Designing a Minibinder for a Small CPxCG-Related Zinc Finger Protein

The target is a small CPxCG-related zinc finger protein, and the sequence shown may be just one domain of it.

Target sequence: MSDHEELTTCEGCSKPIHNGDRYHRGGDVDLCEECAPDYLDLLVTPNSFTDADGGPLTAETAQAIFDEHIAAGGSAEDKMVSKP

Starting minibinder, 88 residues: DKKIRKILDELLEKGGFSEETKEELQELFRDIRHAYKKKFKAKGDEEALKEAREAAMEFVKLMKRPSRDSFLKAINLAIKLLEKILSN

Computed backbone of the complex, before any changes:
Amino acid sequence: MSDHEELTTCEGCSKPIHNGDRYHRGGDVDLCEECAPDYLDLLVTPNSFTDADGGPLTAETAQAIFDEHIAAGGSAEDKMVSKP
Amino acid sequence: DKKIRKILDELLEKGGFSEETKEELQELFRDIRHAYKKKFKAKGDEEALKEAREAAMEFVKLMKRPSRDSFLKAINLAIKLLEKILSN
């Protein structure tokens, strides 16, 4: 149970991402929390995010995801990260 | 600067806007906002960070109803953030 174990590498800064870290997995790239997009980036560039089918998000879908996050009590500036 | 010139040339050539120009502007604004946040977060400048948040909200609004006028306003938002990066 070592949280030190390297899981992957951040494509933005090249730093290791360790098991248990929060990070963003976006298509073919992994980004650490510092480099990860926030929920405003979801609205600014929706087509840079991927839906469940592997295609680019529409602006309408991105807005719905953003609105759901706000409704759940989240902040627009929260990073889009999760634990593995 | 190179991306800004390209976007302005496309606006002039196409007489307004296209989906390609919109996407290029979105990417440009995203990149400038990221650089802006990185710089002013390091300085602890909460007012500057608030300005970036507000600019992003306005940018999104402008891109919902794209027109030549809304693209020019969106470019101006990006330029204002860029000018603050360069002047500080």

The site spans short helical stretches and loops of the target. It offers hydrophobic Leu40, Leu43 and Val44, polar Thr45 and Asn47, and acidic Asp38, Asp41 and Glu77. The binder faces it with helices 2 and 3.

All structures here are computed, as is every verdict on whether a change strengthens, weakens or maintains binding. Each mutant is compared with the parent, the leading design at that point. Changes always refer to the binder.

What happens when p.Glu23Arg, p.Gln26Glu and p.His34Asn are made together in helix 2?

Prediction: a large loss. In the parent, Glu23 hydrogen-bonds to target Asn47 and Gln26 to the backbone of target Val44, while His34 has no lasting contact. The mutant cannot be placed reliably on the target. Glutamate lacks glutamine's hydrogen-bond donor, which may matter, as may the charge reversal at 23.

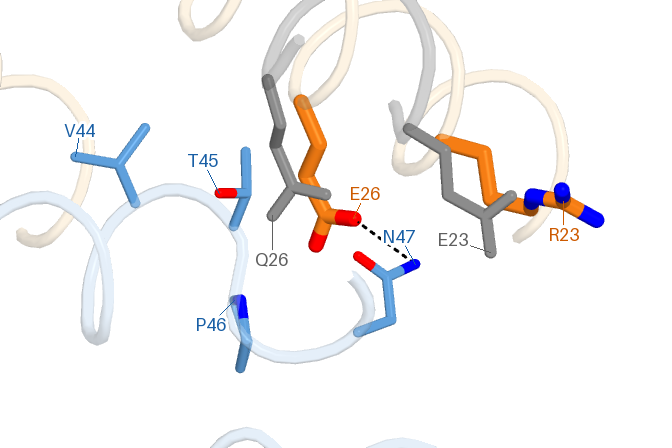
Changes p.Gln26Glu and p.Glu23Arg near target Val44, Thr45 and Asn47, with old side chains gray, new ones orange and target residues blue. Dashes in these pictures mark polar contacts in a single prediction; some don't hold up in repeat predictions, and the text doesn't count them.

How does the binder respond to p.Arg33Lys, p.His34Lys and p.Val60Trp?

Prediction: the modelled interface deteriorates sharply, leaving no dependable binding mode. Arg33 in helix 2 forms salt bridges with target Asp38 and Asp41 and lies against Leu40. Lysine keeps the charge but lacks the broad guanidinium group. In helix 3, tryptophan may be too bulky for the spot where Val60 meets target Leu43 and Val44.

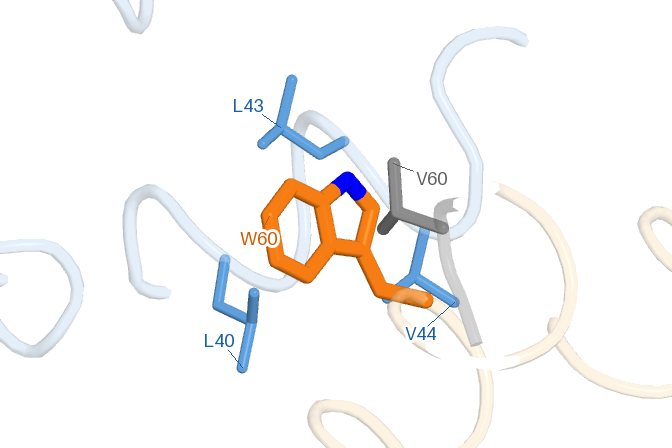
Change p.Val60Trp beside target Leu40, Leu43 and Val44.

What of p.Gln26Ala, p.Leu49Ile and p.Phe59Tyr?

Prediction: affinity is expected to fall steeply, and the mutant's position becomes uncertain. Alanine cannot make the hydrogen bond of Gln26, and tyrosine adds a hydroxyl to the helix 3 ring that rests on target Val44. Either could be costly. Leu49 only grazes target Glu77, making it a less obvious cause.

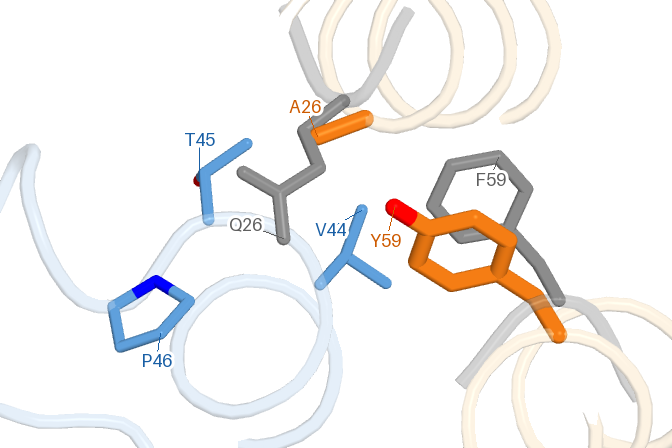
Changes p.Gln26Ala and p.Phe59Tyr near target Val44, Thr45 and Pro46.

Suppose the changes are p.Arg30Glu, p.Lys37Leu and p.Arg53Glu. What follows?

Prediction: the combination is strongly deleterious, and no credible complex emerges. In helix 2, Arg30 lies against target Thr45 and Lys37 pairs with Asp38. In helix 3, Arg53 contacts target Leu40 and pairs with Glu77. Exchanging these positive side chains for acidic or neutral ones probably sets up repulsion from the acidic site.

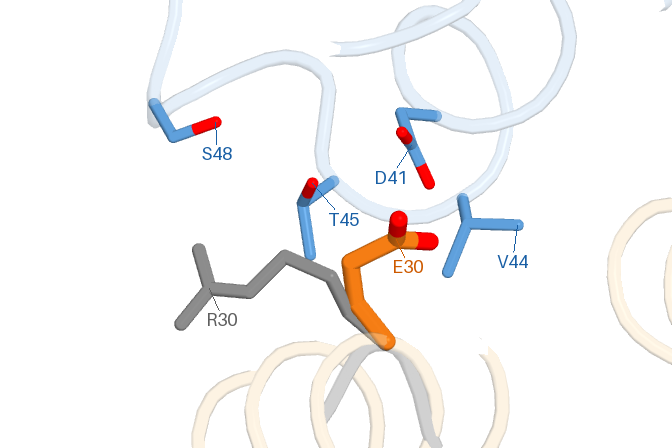
Change p.Arg30Glu, overlaid on the parent's pose, near target Asp41, Val44 and Thr45.

How do p.Glu27Met, p.Arg30Lys and p.Arg33Pro fare in helix 2?

Prediction: binding is greatly reduced in the model, which finds no trustworthy placement. Glu27 only brushes target Thr45, and lysine at 30 conserves charge. Proline is the likeliest culprit, since it cannot form the salt bridges of Arg33 and tends to disrupt a helix.

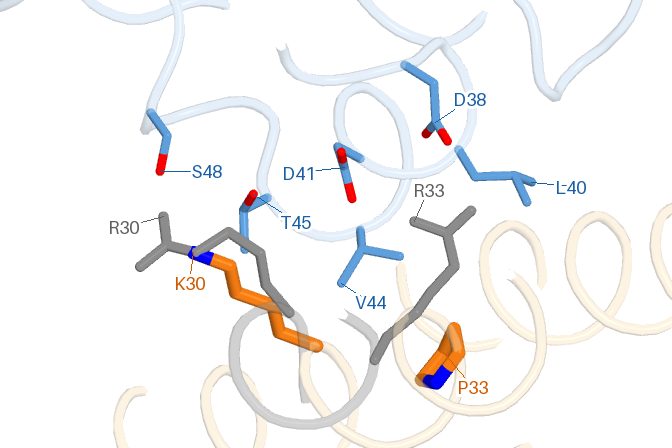
Changes p.Arg30Lys and p.Arg33Pro near target Asp38, Asp41 and Thr45.

What comes of combining p.Phe29Met, p.Arg53Ile and p.Met57Tyr?

Prediction: a severe loss, with the binding mode unresolved. Phe29 in helix 2 sits against target Val44, while Arg53 and Met57 in helix 3 meet Leu40. The changes reshape this hydrophobic surface and remove the charge that pairs with target Glu77, but their separate effects cannot be told apart.

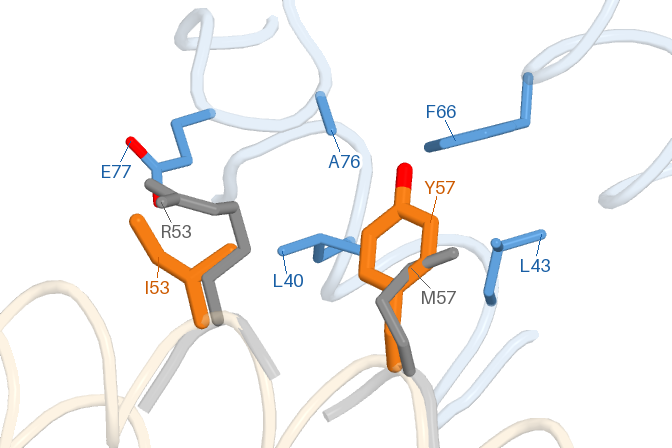
Changes p.Met57Tyr and p.Arg53Ile, overlaid on the parent's pose, near target Leu40, Leu43 and Glu77.

Where do p.Glu27Arg, p.Leu49Ile and p.Arg53Tyr lead?

Prediction: the modelled interface is far poorer, and the mutant has no well-defined position. Glu27 and Leu49 lie at the fringe of the interface, whereas Arg53 engages target Leu40 and Glu77. Tyrosine could offer hydrophobic contact but no salt bridge, though that need not be the cause.

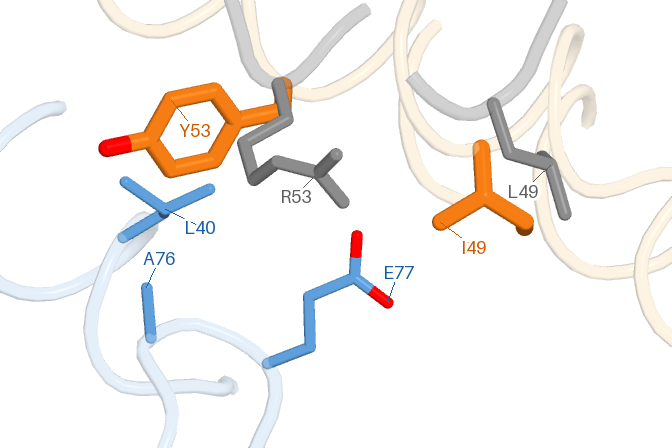
Changes p.Arg53Tyr and p.Leu49Ile near target Leu40, Ala76 and Glu77.

What is the effect of p.Arg33Leu, p.Arg53Lys and p.Lys64Asp?

Prediction: affinity decreases in the model, though the complex still forms. Lys53 preserves the contacts with target Leu40 and Glu77. Leu33, however, gives up the salt bridges and the Leu40 contact, and merely skims Asp41. Asp64 loses only a faint touch with target Gln63, so position 33 seems the main cost.

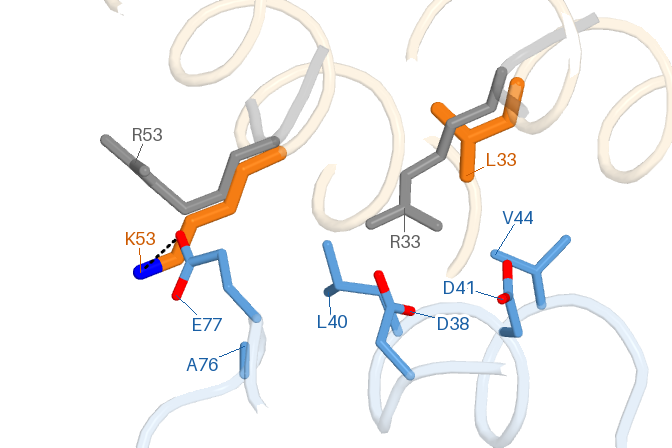
Changes p.Arg53Lys and p.Arg33Leu near target Asp38, Leu40, Asp41 and Glu77.

What if p.Glu23Ala, p.Phe29Ile, p.Phe59Trp and p.Val60Thr arrive together?

Prediction: they are highly deleterious, and the binder cannot be docked with confidence. Alanine removes the group that hydrogen-bonds to target Asn47. The other changes all surround target Val44, making one side chain smaller, one larger and one more polar, which plausibly spoils the fit.

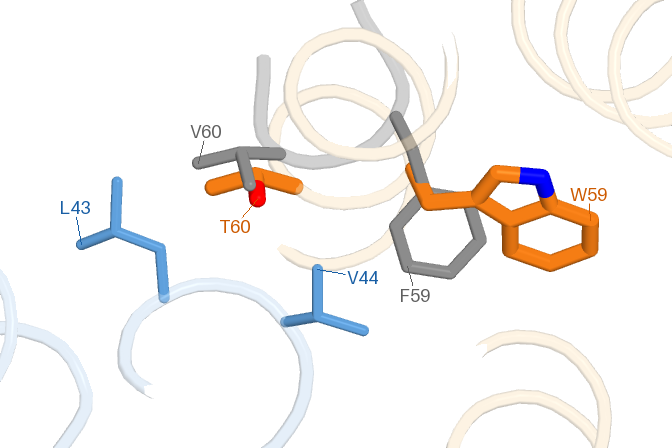
Changes p.Val60Thr and p.Phe59Trp beside target Leu43 and Val44.

How does a mutant with p.Glu23Ala, p.Arg33Ser and p.Leu49Phe compare?

Prediction: binding is expected to be much weaker, and no reliable arrangement is found. Short, uncharged side chains replace those that reach target Asn47, Asp38 and Asp41. Losing these polar links seems a likelier explanation than the added bulk at peripheral position 49.

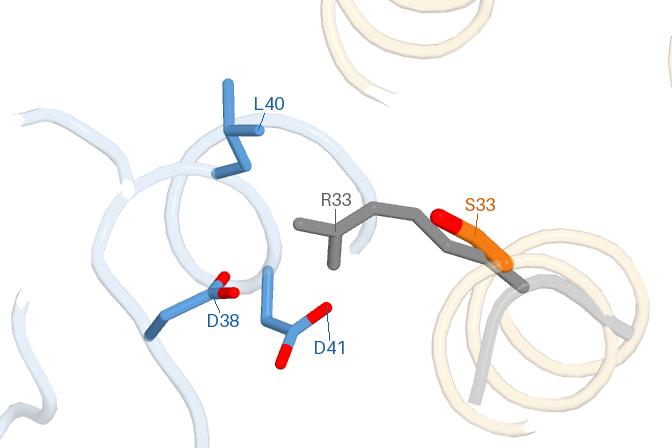
Change p.Arg33Ser near target Asp38, Leu40 and Asp41.

What does p.Leu72Ile do on its own?

Prediction: it is beneficial, and this mutant becomes the parent. Position 72 lies in helix 4, where neither side chain keeps contact with the target. The contacts do not explain the gain, although a shift in the binder's internal packing is conceivable.

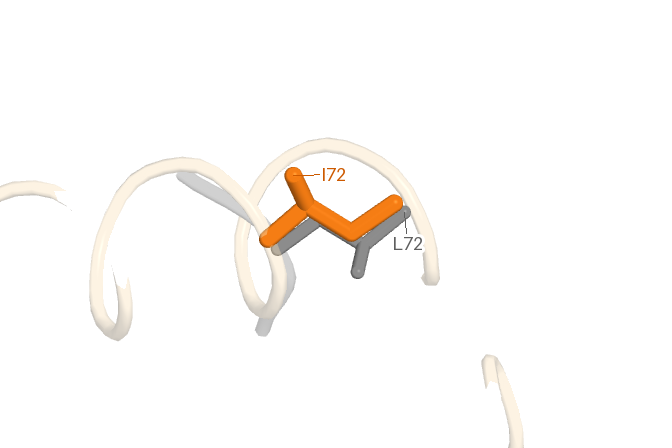
Change p.Leu72Ile, with no target residue close enough to be drawn.

And p.Ile75Val, also in helix 4?

Prediction: it is neutral and is not retained. Valine is a methylene group smaller than isoleucine, and neither engages the target from here.

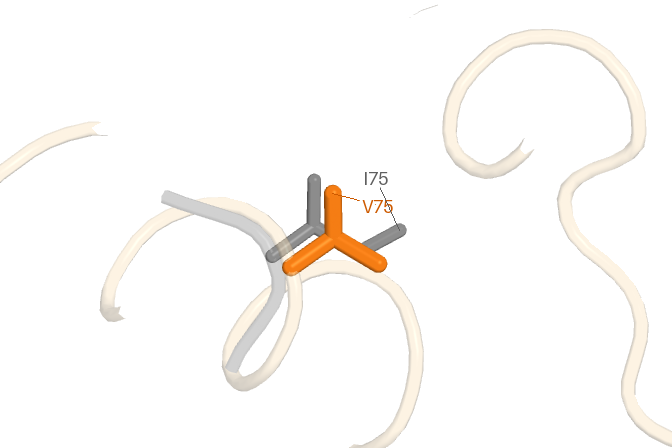
Change p.Ile75Val, with no target residue within drawing range.

What results from p.Lys2Arg, p.Val60Ile, p.Lys64Asn and p.Ser70Gly?

Prediction: the modelled interface improves, and all four changes pass into the new parent. Ile60 keeps the contacts with target Leu43 and Val44, perhaps filling the space better than valine without the bulk of tryptophan or the polarity of threonine. Asn64 brushes target Ala59 instead of Gln63, while positions 2 and 70, in helices 1 and 4, stay clear of the target. Binder Arg33 and Lys37 also gain salt bridges to target Glu77. No single change can be credited.

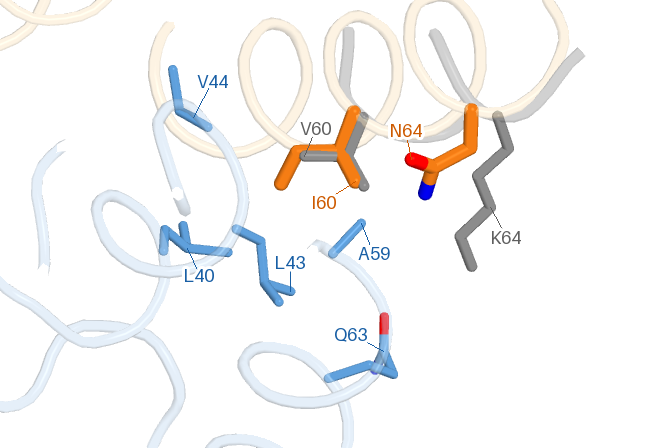
Changes p.Val60Ile and p.Lys64Asn near target Leu43, Val44, Ala59 and Gln63.

What happens with p.Asp1Ser, p.Phe29Met and p.Lys38Arg?

Prediction: binding is improved in the model, and this mutant takes over as parent. Flexible, hydrophobic Met29 maintains the contact with target Val44, so its presence in an earlier losing mutant does not rule it out. Binder Arg38 grazes target Glu34 as lysine did, and terminal Ser1 stays off the interface. Binder Glu23 now also nestles against target Asn47, and Gln26 against Thr45. Helix 2 may be seated more closely, though the responsible change is unknown.

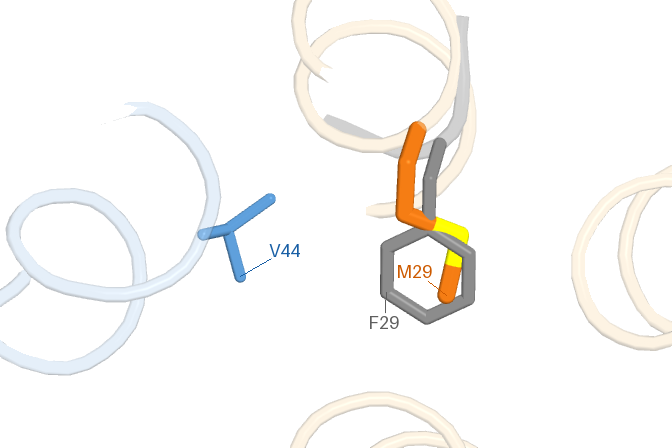
Change p.Phe29Met beside target Val44.

How does helix 2 take p.Gln26Asn, p.Arg30Ile, p.Arg33Ile and p.Lys37Glu?

Prediction: a very substantial loss, with no convincing placement. Asparagine may be too short to reach the backbone of target Val44, and Ile30 alters the surface facing Thr45. Ile33 cannot form salt bridges, while Glu37 puts negative charge where lysine paired with target Asp38 and Glu77.

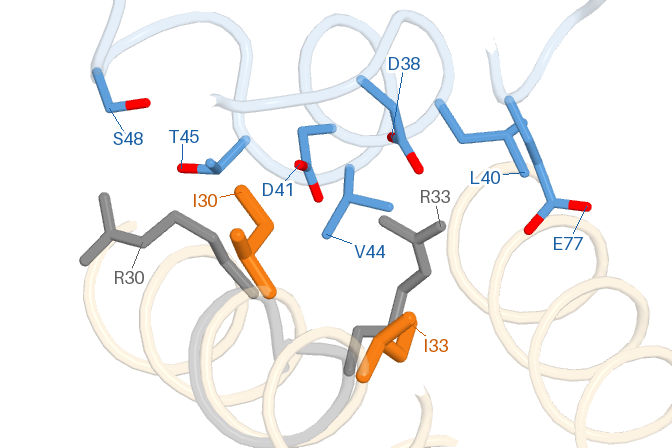
Changes p.Arg33Ile and p.Arg30Ile, overlaid on the parent's pose, near target Asp38, Asp41, Thr45 and Glu77.

What about p.Leu12Lys, p.Arg53Ile, p.Met57Tyr and p.Ile79Leu?

Prediction: binding is essentially unchanged in the model, so the parent stays. Ile53 still lies against target Glu77, but the salt bridges to it from binder positions 53 and 33 disappear. Tyr57 reaches target Leu40, which Met57 no longer holds in this parent, and that may compensate. Positions 12 and 79, in helices 1 and 4, are away from the interface. The same changes at 53 and 57 accompanied a large predicted loss earlier, so their effect appears to depend on the surrounding sequence.

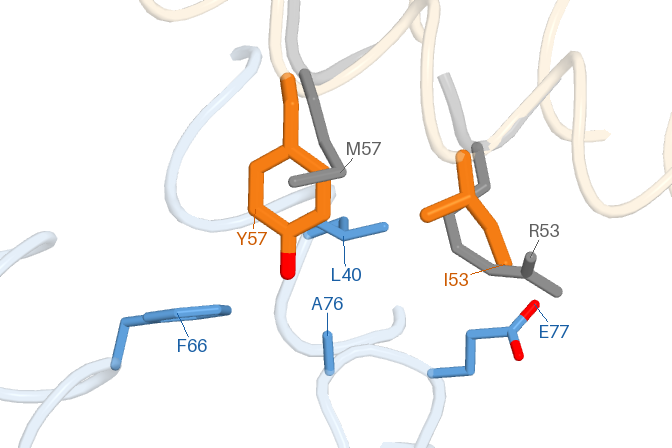
Changes p.Arg53Ile and p.Met57Tyr near target Leu40, Phe66 and Glu77.

What do p.Arg30Pro, p.Arg33Lys and p.Lys37Asn bring?

Prediction: the modelled interface deteriorates markedly. Pro30 meets target Asp41 and Val44 instead of Thr45, and may distort helix 2. Lys33 still pairs with target Asp38 and Asp41 but loses Glu77 and Leu40. Asn37 holds no contact, and binder Glu23 no longer nestles against target Asn47. Together these suggest that the helix has loosened along its length.

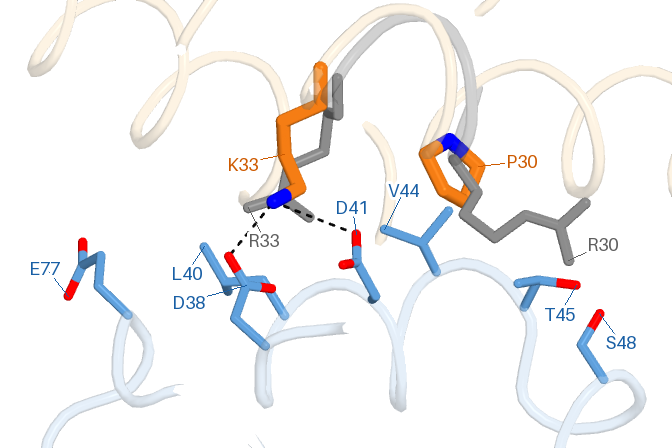
Changes p.Arg33Lys and p.Arg30Pro near target Asp38, Asp41, Val44 and Thr45.

How does p.Asp9Glu fare in helix 1?

Prediction: it is neutral, and the parent is kept. The side chain lengthens but retains its charge, and neither version engages the target.

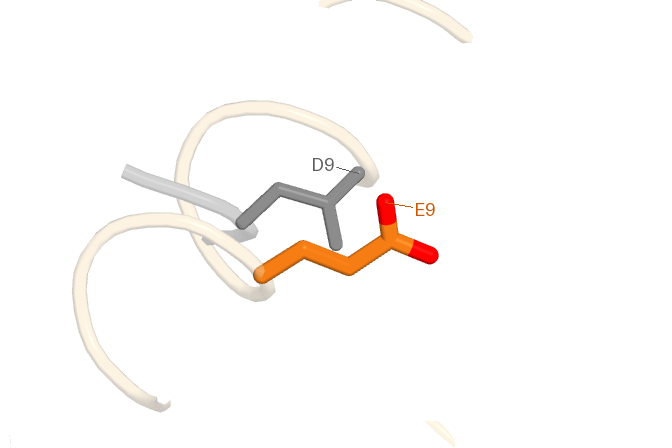
Change p.Asp9Glu, with no target residue near enough to show.

What does p.Gly16Asp do in the loop after helix 1?

Prediction: neither gain nor loss, so it is not adopted. Position 16 stays off the target. Binder Gln26 picks up side-chain packing against target Val44, but an added contact need not mean higher predicted affinity.

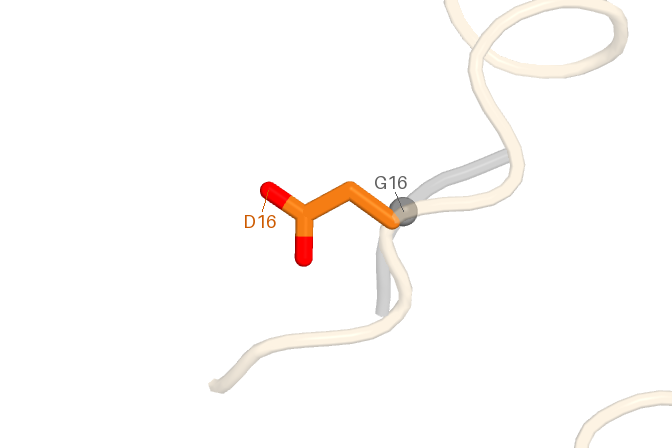
Change p.Gly16Asp, with no target residue close enough to appear.

The best design overall carries p.Asp1Ser, p.Lys2Arg, p.Phe29Met, p.Lys38Arg, p.Val60Ile, p.Lys64Asn, p.Ser70Gly and p.Leu72Ile. Its predicted binding is far better than that of the starting design, and its interface is modelled with confidence.

Final sequence: SRKIRKILDELLEKGGFSEETKEELQELMRDIRHAYKRKFKAKGDEEALKEAREAAMEFIKLMNRPSRDGFIKAINLAIKLLEKILSN

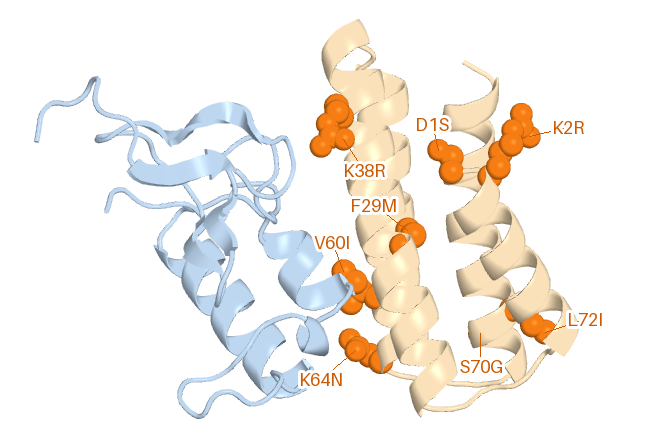
The whole final complex, with the target pale blue, the binder pale orange and side chains that differ from the start as orange spheres.

What, then, does this target want from a binder? The predictions favor hydrophobic side chains of suitable size around target Val44, supplied by Met29, Phe59 and Ile60, with Ile60 also covering Leu43. They favor long, positive side chains facing the acids: Arg33 for target Asp38, Asp41 and Glu77, and Lys37 for Asp38 and Glu77. Arg53 also pairs with Glu77, but its charge appears dispensable in some settings.

The favored polar contacts run along helix 2. Glu23 hydrogen-bonds to target Asn47, Gln26 to the Val44 backbone and, in the final model, His34 to Asp41, while Arg30 rests against Thr45.

The predictions argue against proline in helix 2, acidic residues at 26, 30 or 37, tryptophan or threonine at 60, and a larger ring at 59. These were all tested alongside other changes, so each warning is an inference. The most consistent one concerns Arg33, whose every replacement came with a predicted loss.